Predicted effects of edits to a nanobody against a DUF2808 protein

The target was a DUF2808 domain-containing protein from Synechocystis.

Target sequence: MTRPIPPDLGKIAGLAIASGVALMAFSGDFAMETVVVEAGELRGGVRFFSRPPQLVDSITTFNAVSIPAAKYYFTIALPEQAGEPLDRVVFQQQPNPDPINFYPEQTFAFFGDRHNRGQEIALESVNWDKTAGKITVTFAQAIAPGTIITIGLKPWKNPDVPGVYQFRVFALPPGTNSQAMDLGVARFQFYRGGTW

Starting nanobody sequence: QVQLQESGGGLVQAGGSLRLSCAASGTIGNIDAMGWYRQAPGKERELVAGIDSDGDPGYADSVKSRFTISRDNAKNTVYLQMNSLKPEDTAVYYCAAKVEYGDDIRYWGQGTQVTVSS

In silico complex, binder last:
Amino acid sequence: MTRPIPPDLGKIAGLAIASGVALMAFSGDFAMETVVVEAGELRGGVRFFSRPPQLVDSITTFNAVSIPAAKYYFTIALPEQAGEPLDRVVFQQQPNPDPINFYPEQTFAFFGDRHNRGQEIALESVNWDKTAGKITVTFAQAIAPGTIITIGLKPWKNPDVPGVYQFRVFALPPGTNSQAMDLGVARFQFYRGGTW
Amino acid sequence: QVQLQESGGGLVQAGGSLRLSCAASGTIGNIDAMGWYRQAPGKERELVAGIDSDGDPGYADSVKSRFTISRDNAKNTVYLQMNSLKPEDTAVYYCAAKVEYGDDIRYWGQGTQVTVSS
């Protein structure tokens, strides 16, 4: 009459069915405790996202060259099926005629987007590698799947040379052995004499 | 639809001060940034100062430390306090508003003349 009801059904049910997705990363659902299906484990212990985060928006608050007031916002959506929380985001400047410098101590993040801001997100660290033109933002607590966040970067000033400036954005799950996911490029255009 | 109304321009001696005001009305809930531009005769229009929706100000180098931009959110008004004015500051000053960062300026005021005599 009763199909195999494991004696400890209540505790295990969510475990066994890390669903019909790819076995190890299938739901991104960990059973509450036992099955740790960490994205990245299938590649020799490297952690990775089963479903990539998405760079959904990027904008500068001022697009005039040389102006020191700008902030650069990057909005990232981490899907519910990501399979990993988001630990770090890397902003890599692409080749450009006028490298942009940043104040890492003025970096901030919040839940939501620029128009619907939620609570601020505590950062563990912000590493500014000026030689590489790279900023690494590490969250104090990894961001849960199914979350939209925005990161704000503060440049010293906008570049002096007008044109298109690109940042390649990477997302990483927690751990020292994790695979960066390339989210593509954010493009900013800067104009001489303002935005006409 | 947004309307921008400037006031506060005029004639002032070098070293003097003026305060420009720009009141926004209409469907202003979507304005991401406001600011001031100026255009002297025979010159290109240039950004003077801008303020974003967080109240963070930015200034052109030529006016840094002399000019202060501020915003009164309750009145939807942006101010430009201009101190230590120089003849080189003589221009028509335009209020401008952006609905969305990254777009062109969507709204302009009609301009207000500032004349600084030596």

All structures and binding effects described here were computed, and none was measured.

The first mutant, G58I in CDR2, was a better predicted binder and became the working design. Gly58 had only grazed target Ala69, whereas isoleucine packed against target Phe62, Ile67 and Ala69, probably covering a hydrophobic patch that glycine left open. Binder Asn30 also gained packing and a hydrogen bond with target His115.

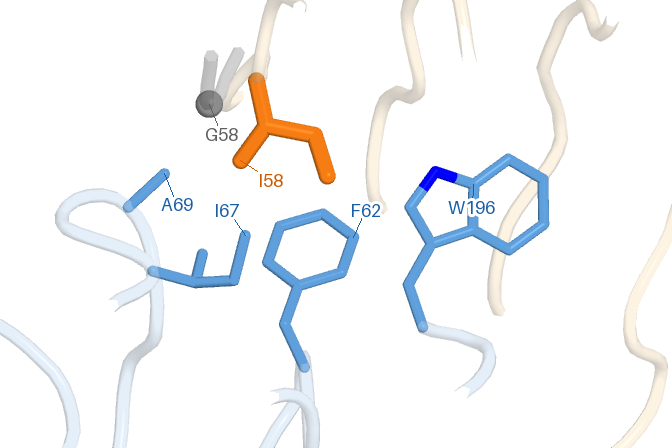
G58I beside target Phe62, Ile67, Ala69 and Trp196, with the old side chain gray, the new one orange and target residues blue. Only one of the repeated predictions is pictured each time, with dashes for its possible hydrogen bonds; the description keeps to bonds found in a majority of the models.

Together, D52Y and D56E in CDR2 were predicted to weaken binding greatly. Both aspartates had formed salt bridges with target Lys71, and the mutant had no reliable pose. Replacing a short acid with a bulky ring may have disrupted this site, but the edits were not separated.

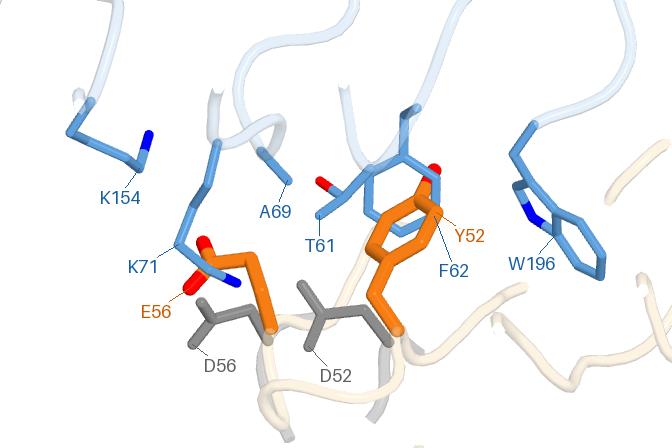
D52Y and D56E laid onto the earlier pose, near target Phe62, Lys71 and Lys154.

Combining D54E in CDR2 with D103G and D104Y in CDR3 gave a far poorer predicted binder. Asp54 had formed salt bridges with target Lys71 and Arg117 and a hydrogen bond with Tyr73, while the CDR3 aspartates made little or no contact. No dependable pose emerged to show which edit was responsible.

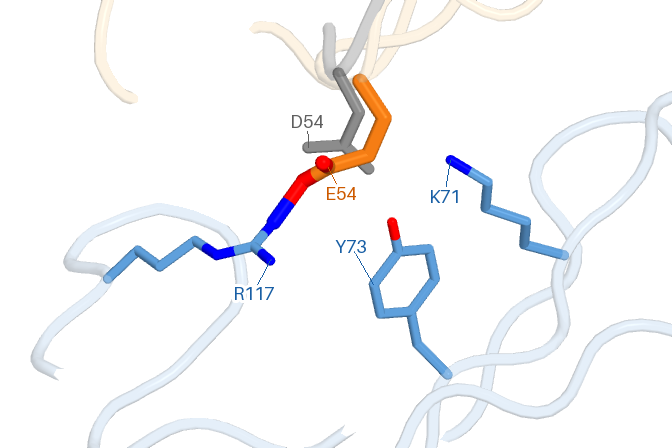
D54E beside target Lys71, Tyr73 and Arg117.

With D104Y alone, computed binding went down sharply, and the nanobody could not be placed with confidence. This edit could therefore account for the preceding loss. Asp104 had only brushed target Thr195, so its contacts did not explain the drop.

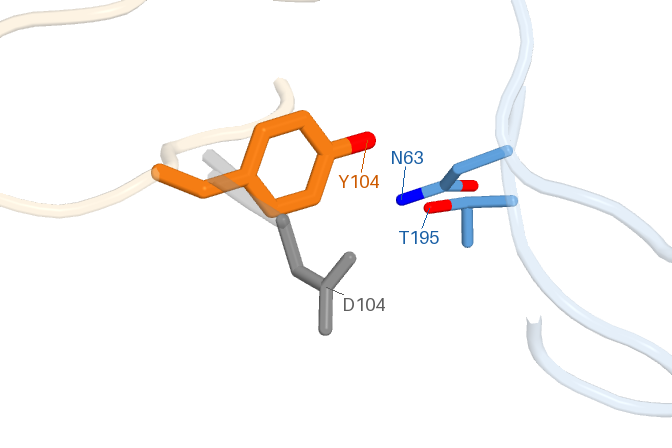
D104Y laid onto the earlier pose, near target Asn63 and Thr195.

N30S in CDR1 and Y101L in CDR3 were predicted to be tolerated, with no clear change, and were not kept. Serine gave up the hydrogen bond and most of the packing with target His115. Leucine retained the tyrosine's contacts with target Ile59 and Thr61 but lost Arg114, suggesting that hydrophobic packing was the main requirement there.

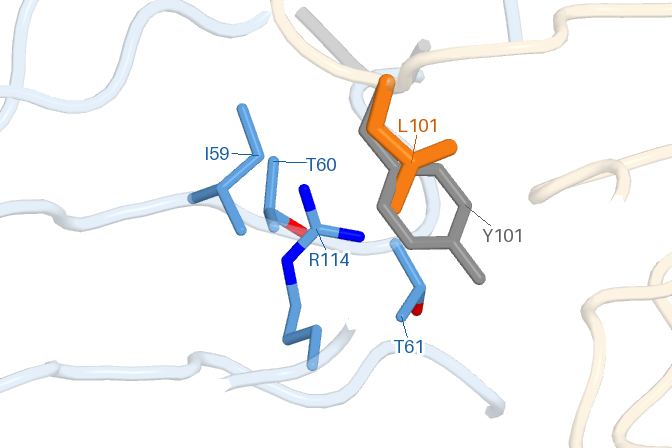
Y101L beside target Ile59, Thr60, Thr61 and Arg114.

A mutant carrying N30R, D103G and D104P came out ahead in the prediction and became the working design. Arg30 lay against target His115 without the asparagine's hydrogen bond, and neither new CDR3 residue made steady contact. Target Trp196 gained a hydrogen bond with binder Tyr37 and lost packing with binder Ala96. Altered loop shape or charge may have helped, but no single edit could be credited.

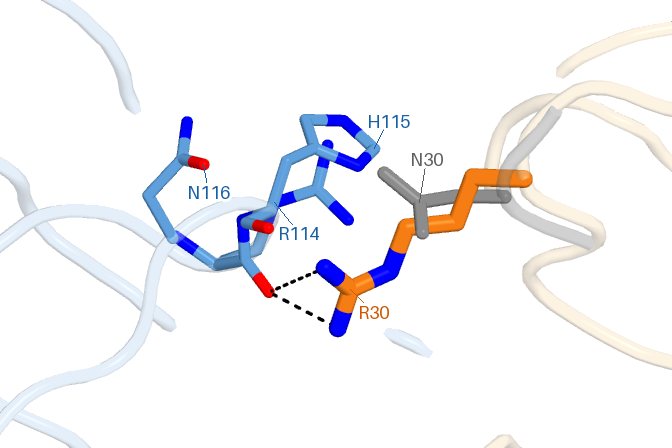
N30R beside target Arg114, His115 and Asn116.

Pairing D54E with R106D in CDR3 was predicted to weaken binding. The longer Glu54 kept the salt bridge to target Arg117 but lost Lys71 and Tyr73, while position 106 had no steady contact before or after. Elsewhere, binder Tyr37 lost its hydrogen bond to target Trp196, and binder Lys98 gained one to target Thr195.

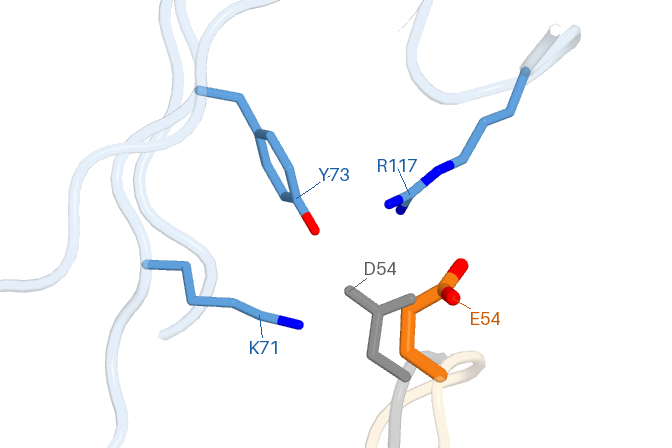
D54E with target Lys71, Tyr73 and Arg117.

D54E with P104Y came out far behind in the prediction and yielded no trustworthy pose. Asp54 had engaged target Lys71, Tyr73 and Arg117, whereas Pro104 had no steady partner. The earlier D104Y result cast suspicion on the tyrosine, although this pair did not isolate it.

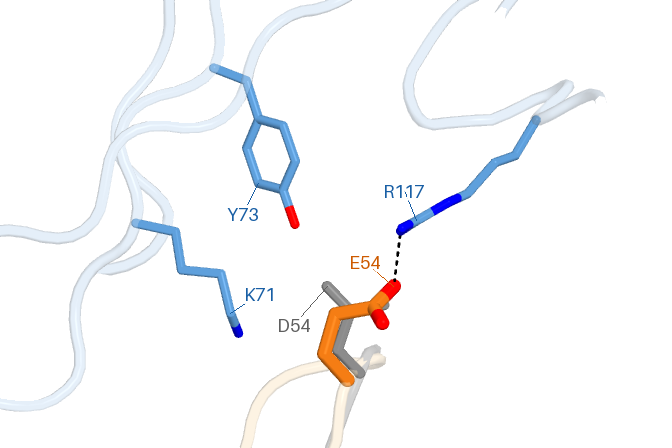
D54E near target Lys71, Tyr73 and Arg117.

On its own, R106D was predicted to be severely damaging. Neither residue held a steady target contact, yet binder Tyr37 and Lys98 lost interactions with target Trp196, and binder Asp52 lost packing with target Phe62. The charge reversal presumably acted indirectly. The milder loss when it accompanied D54E thus need not have come from the glutamate.

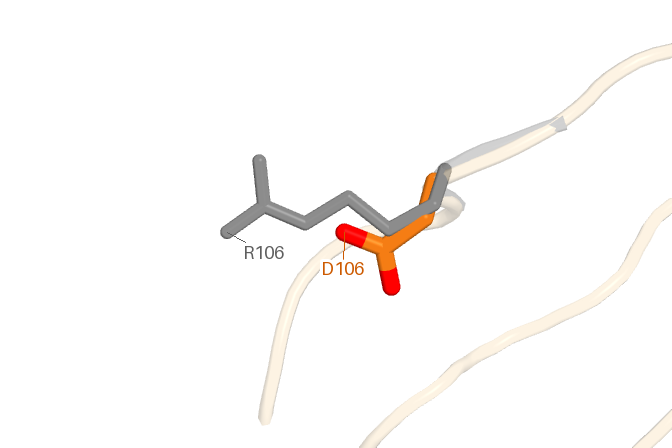
R106D, with no target residue close enough to be drawn.

A33V in CDR1 combined with P104Y made a much poorer predicted binder. Valine added target Phe62 to the alanine's contact with Trp196, and Tyr104 packed against target Ile59 and hydrogen-bonded to Arg114. However, the pose shifted, and packing was lost between binder Tyr101 and target Ile59 and between binder Asp54 and target Lys71. The new tyrosine may have competed with Tyr101 for the same surface.

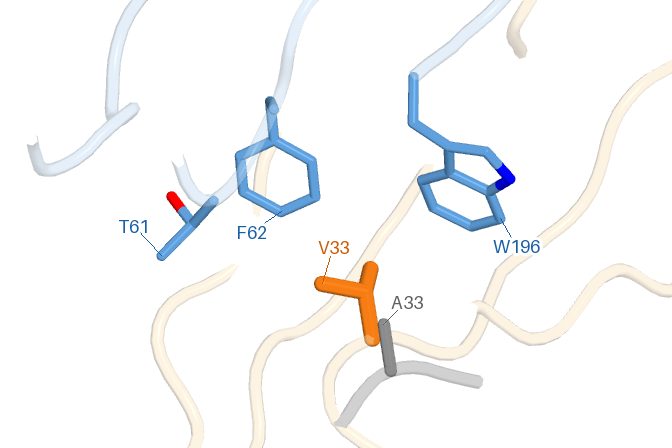
A33V beside target Thr61, Phe62 and Trp196.

P104Y alone sent computed binding far down and left no reliable pose. Since Pro104 had no steady contact to lose, the loop in this design may have been unable to accommodate a large ring without disturbing the interface.

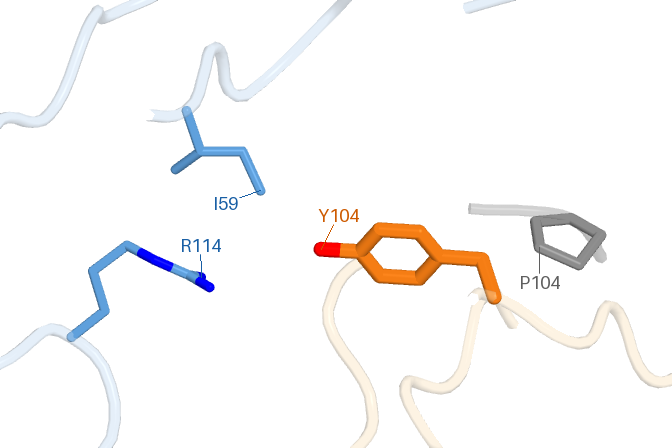
P104Y laid onto the earlier pose, near target Ile59 and Arg114.

The combination of A33V, D54E and P57I was predicted to strengthen binding and became the working design. Val33 reached target Phe62 as well as Trp196. Glu54 kept its bonds to target Lys71 and Tyr73 and packed against the latter, but lost Arg117. Ile57 in CDR2, like the proline, touched the target only lightly. The backbone of binder Ala49 gained a hydrogen bond to Trp196 as Tyr37 lost its own, and binder Asp52 lost its bridge to Lys71. Fuller packing around the target's aromatic residues was a plausible cause, though the edits were not tested singly.

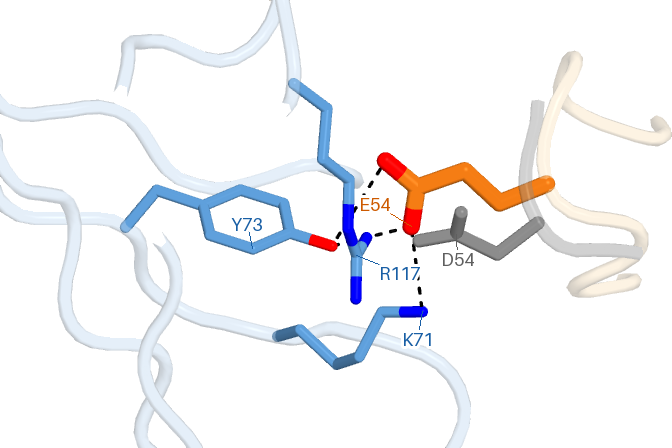
D54E alongside target Lys71, Tyr73 and Arg117.

Computed binding went up with G29F in CDR1 and R106D, and both were carried forward. Neither position made steady target contact before or after, so the contacts offered no explanation. Because R106D alone had fared badly, either Phe29 or the intervening edits may have changed its effect.

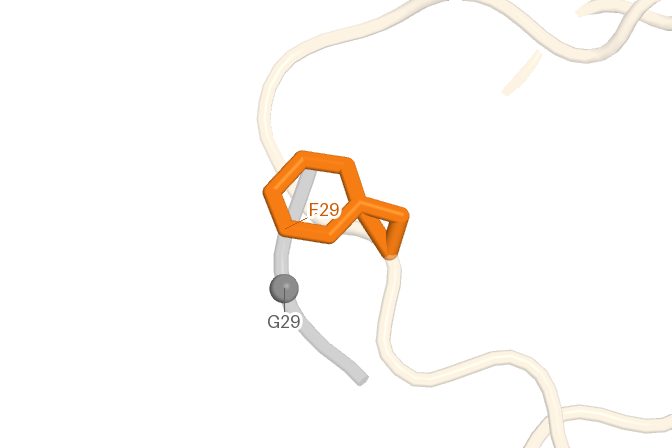
G29F, with no target residue close enough to be drawn.

The mutant with R30E in CDR1 and K98I in CDR3 came out behind in the prediction. Arg30 had by then both packed against and hydrogen-bonded to target His115, and glutamate did neither. Ile98 preserved the lysine's packing with target Trp196. Losing His115 may have mattered, although N30S had shed most of that contact without evident cost, so the more negative charge was another candidate.

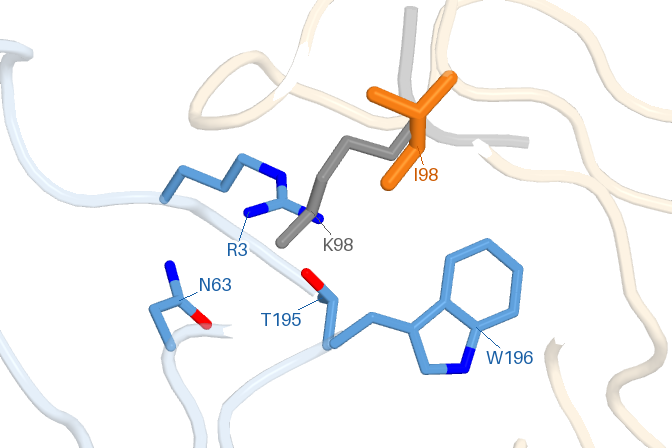
K98I beside target Arg3, Asn63, Thr195 and Trp196.

G50R in CDR2 was predicted to be highly damaging, and no credible pose was found. Gly50 had sat just within reach of target Trp196, so arginine probably intruded on the space that the tryptophan occupied.

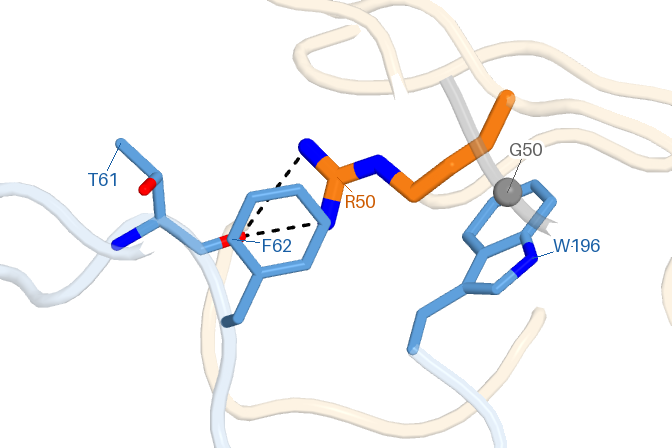
G50R beside target Thr61, Phe62 and Trp196.

D56Q and I58N in CDR2, with I105V in CDR3, produced a far poorer predicted binder that could not be reliably placed. Asp56 had paired with target Lys71 and rested against Phe62, Ile58 had covered target Phe62, Ile67 and Trp196, and Ile105 had also packed against Trp196. Removing a charge, making a hydrophobic contact polar and shortening a side chain could each have contributed.

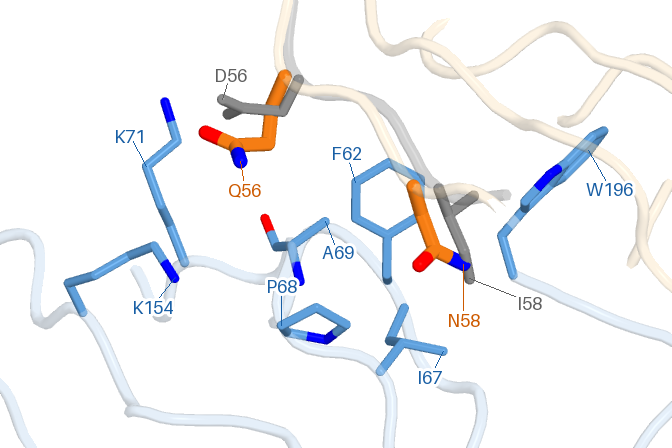
I58N and D56Q near target Phe62, Ile67, Lys71 and Trp196.

Introduced into this working design, P104Y was predicted to be advantageous and was kept. Where proline had made no steady contact, tyrosine packed against target Tyr191 and Gly194. The backbone of binder Gly103 gained hydrogen bonds to target Asn63 and Thr195, and binder Tyr101 added packing with target Thr60. The edits adopted since its previous test apparently let the ring settle at a site of its own, away from Ile59 and Arg114.

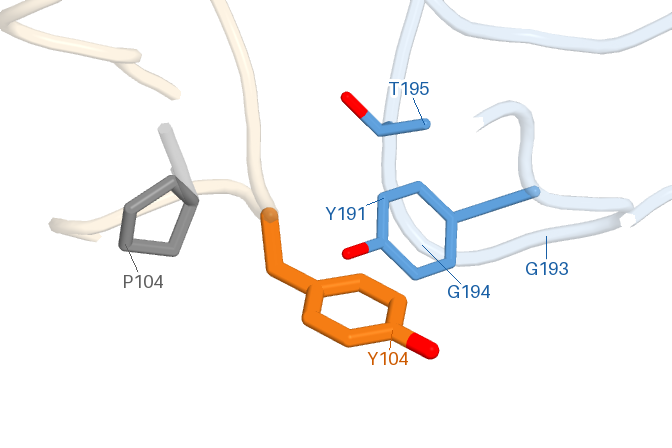
P104Y beside target Tyr191, Gly193, Gly194 and Thr195.

This mutant was the best design overall, a far better predicted binder than the start, with a confidently modelled interface. Relative to the starting nanobody, it carried G29F, N30R, A33V, D54E, P57I, G58I, D103G, D104Y and R106D.

Final sequence: QVQLQESGGGLVQAGGSLRLSCAASGTIFRIDVMGWYRQAPGKERELVAGIDSEGDIIYADSVKSRFTISRDNAKNTVYLQMNSLKPEDTAVYYCAAKVEYGGYIDYWGQGTQVTVSS

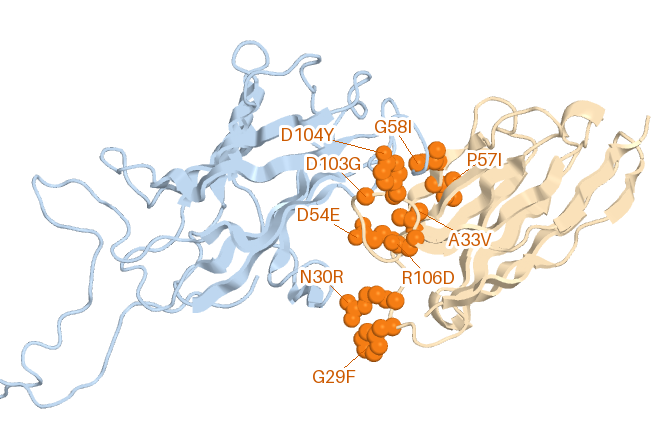
The final complex, with the target pale blue, the binder pale orange and side chains that differ from the start as orange spheres.

Overall, the predictions favored a largely hydrophobic surface around target Phe62, Ile67 and Trp196, built from binder Val33, Ile58 and Ile105 with framework Tyr37 and Leu47. They also favored acids at binder positions 54 and 56 facing target Lys71, while the unedited Asp32 paired with target Arg114. Binder position 101 accepted tyrosine or leucine against target Ile59 and Thr61, and Arg30 engaged target His115. Tyrosine at binder position 104 was favored only in the design where it reached target Tyr191 and Gly194, and Asp106 likewise depended on its accompanying edits. The predictions disfavored arginine in place of binder Gly50, along with combinations that removed acids near Lys71, made position 58 polar or stripped the positive charges from positions 30 and 98.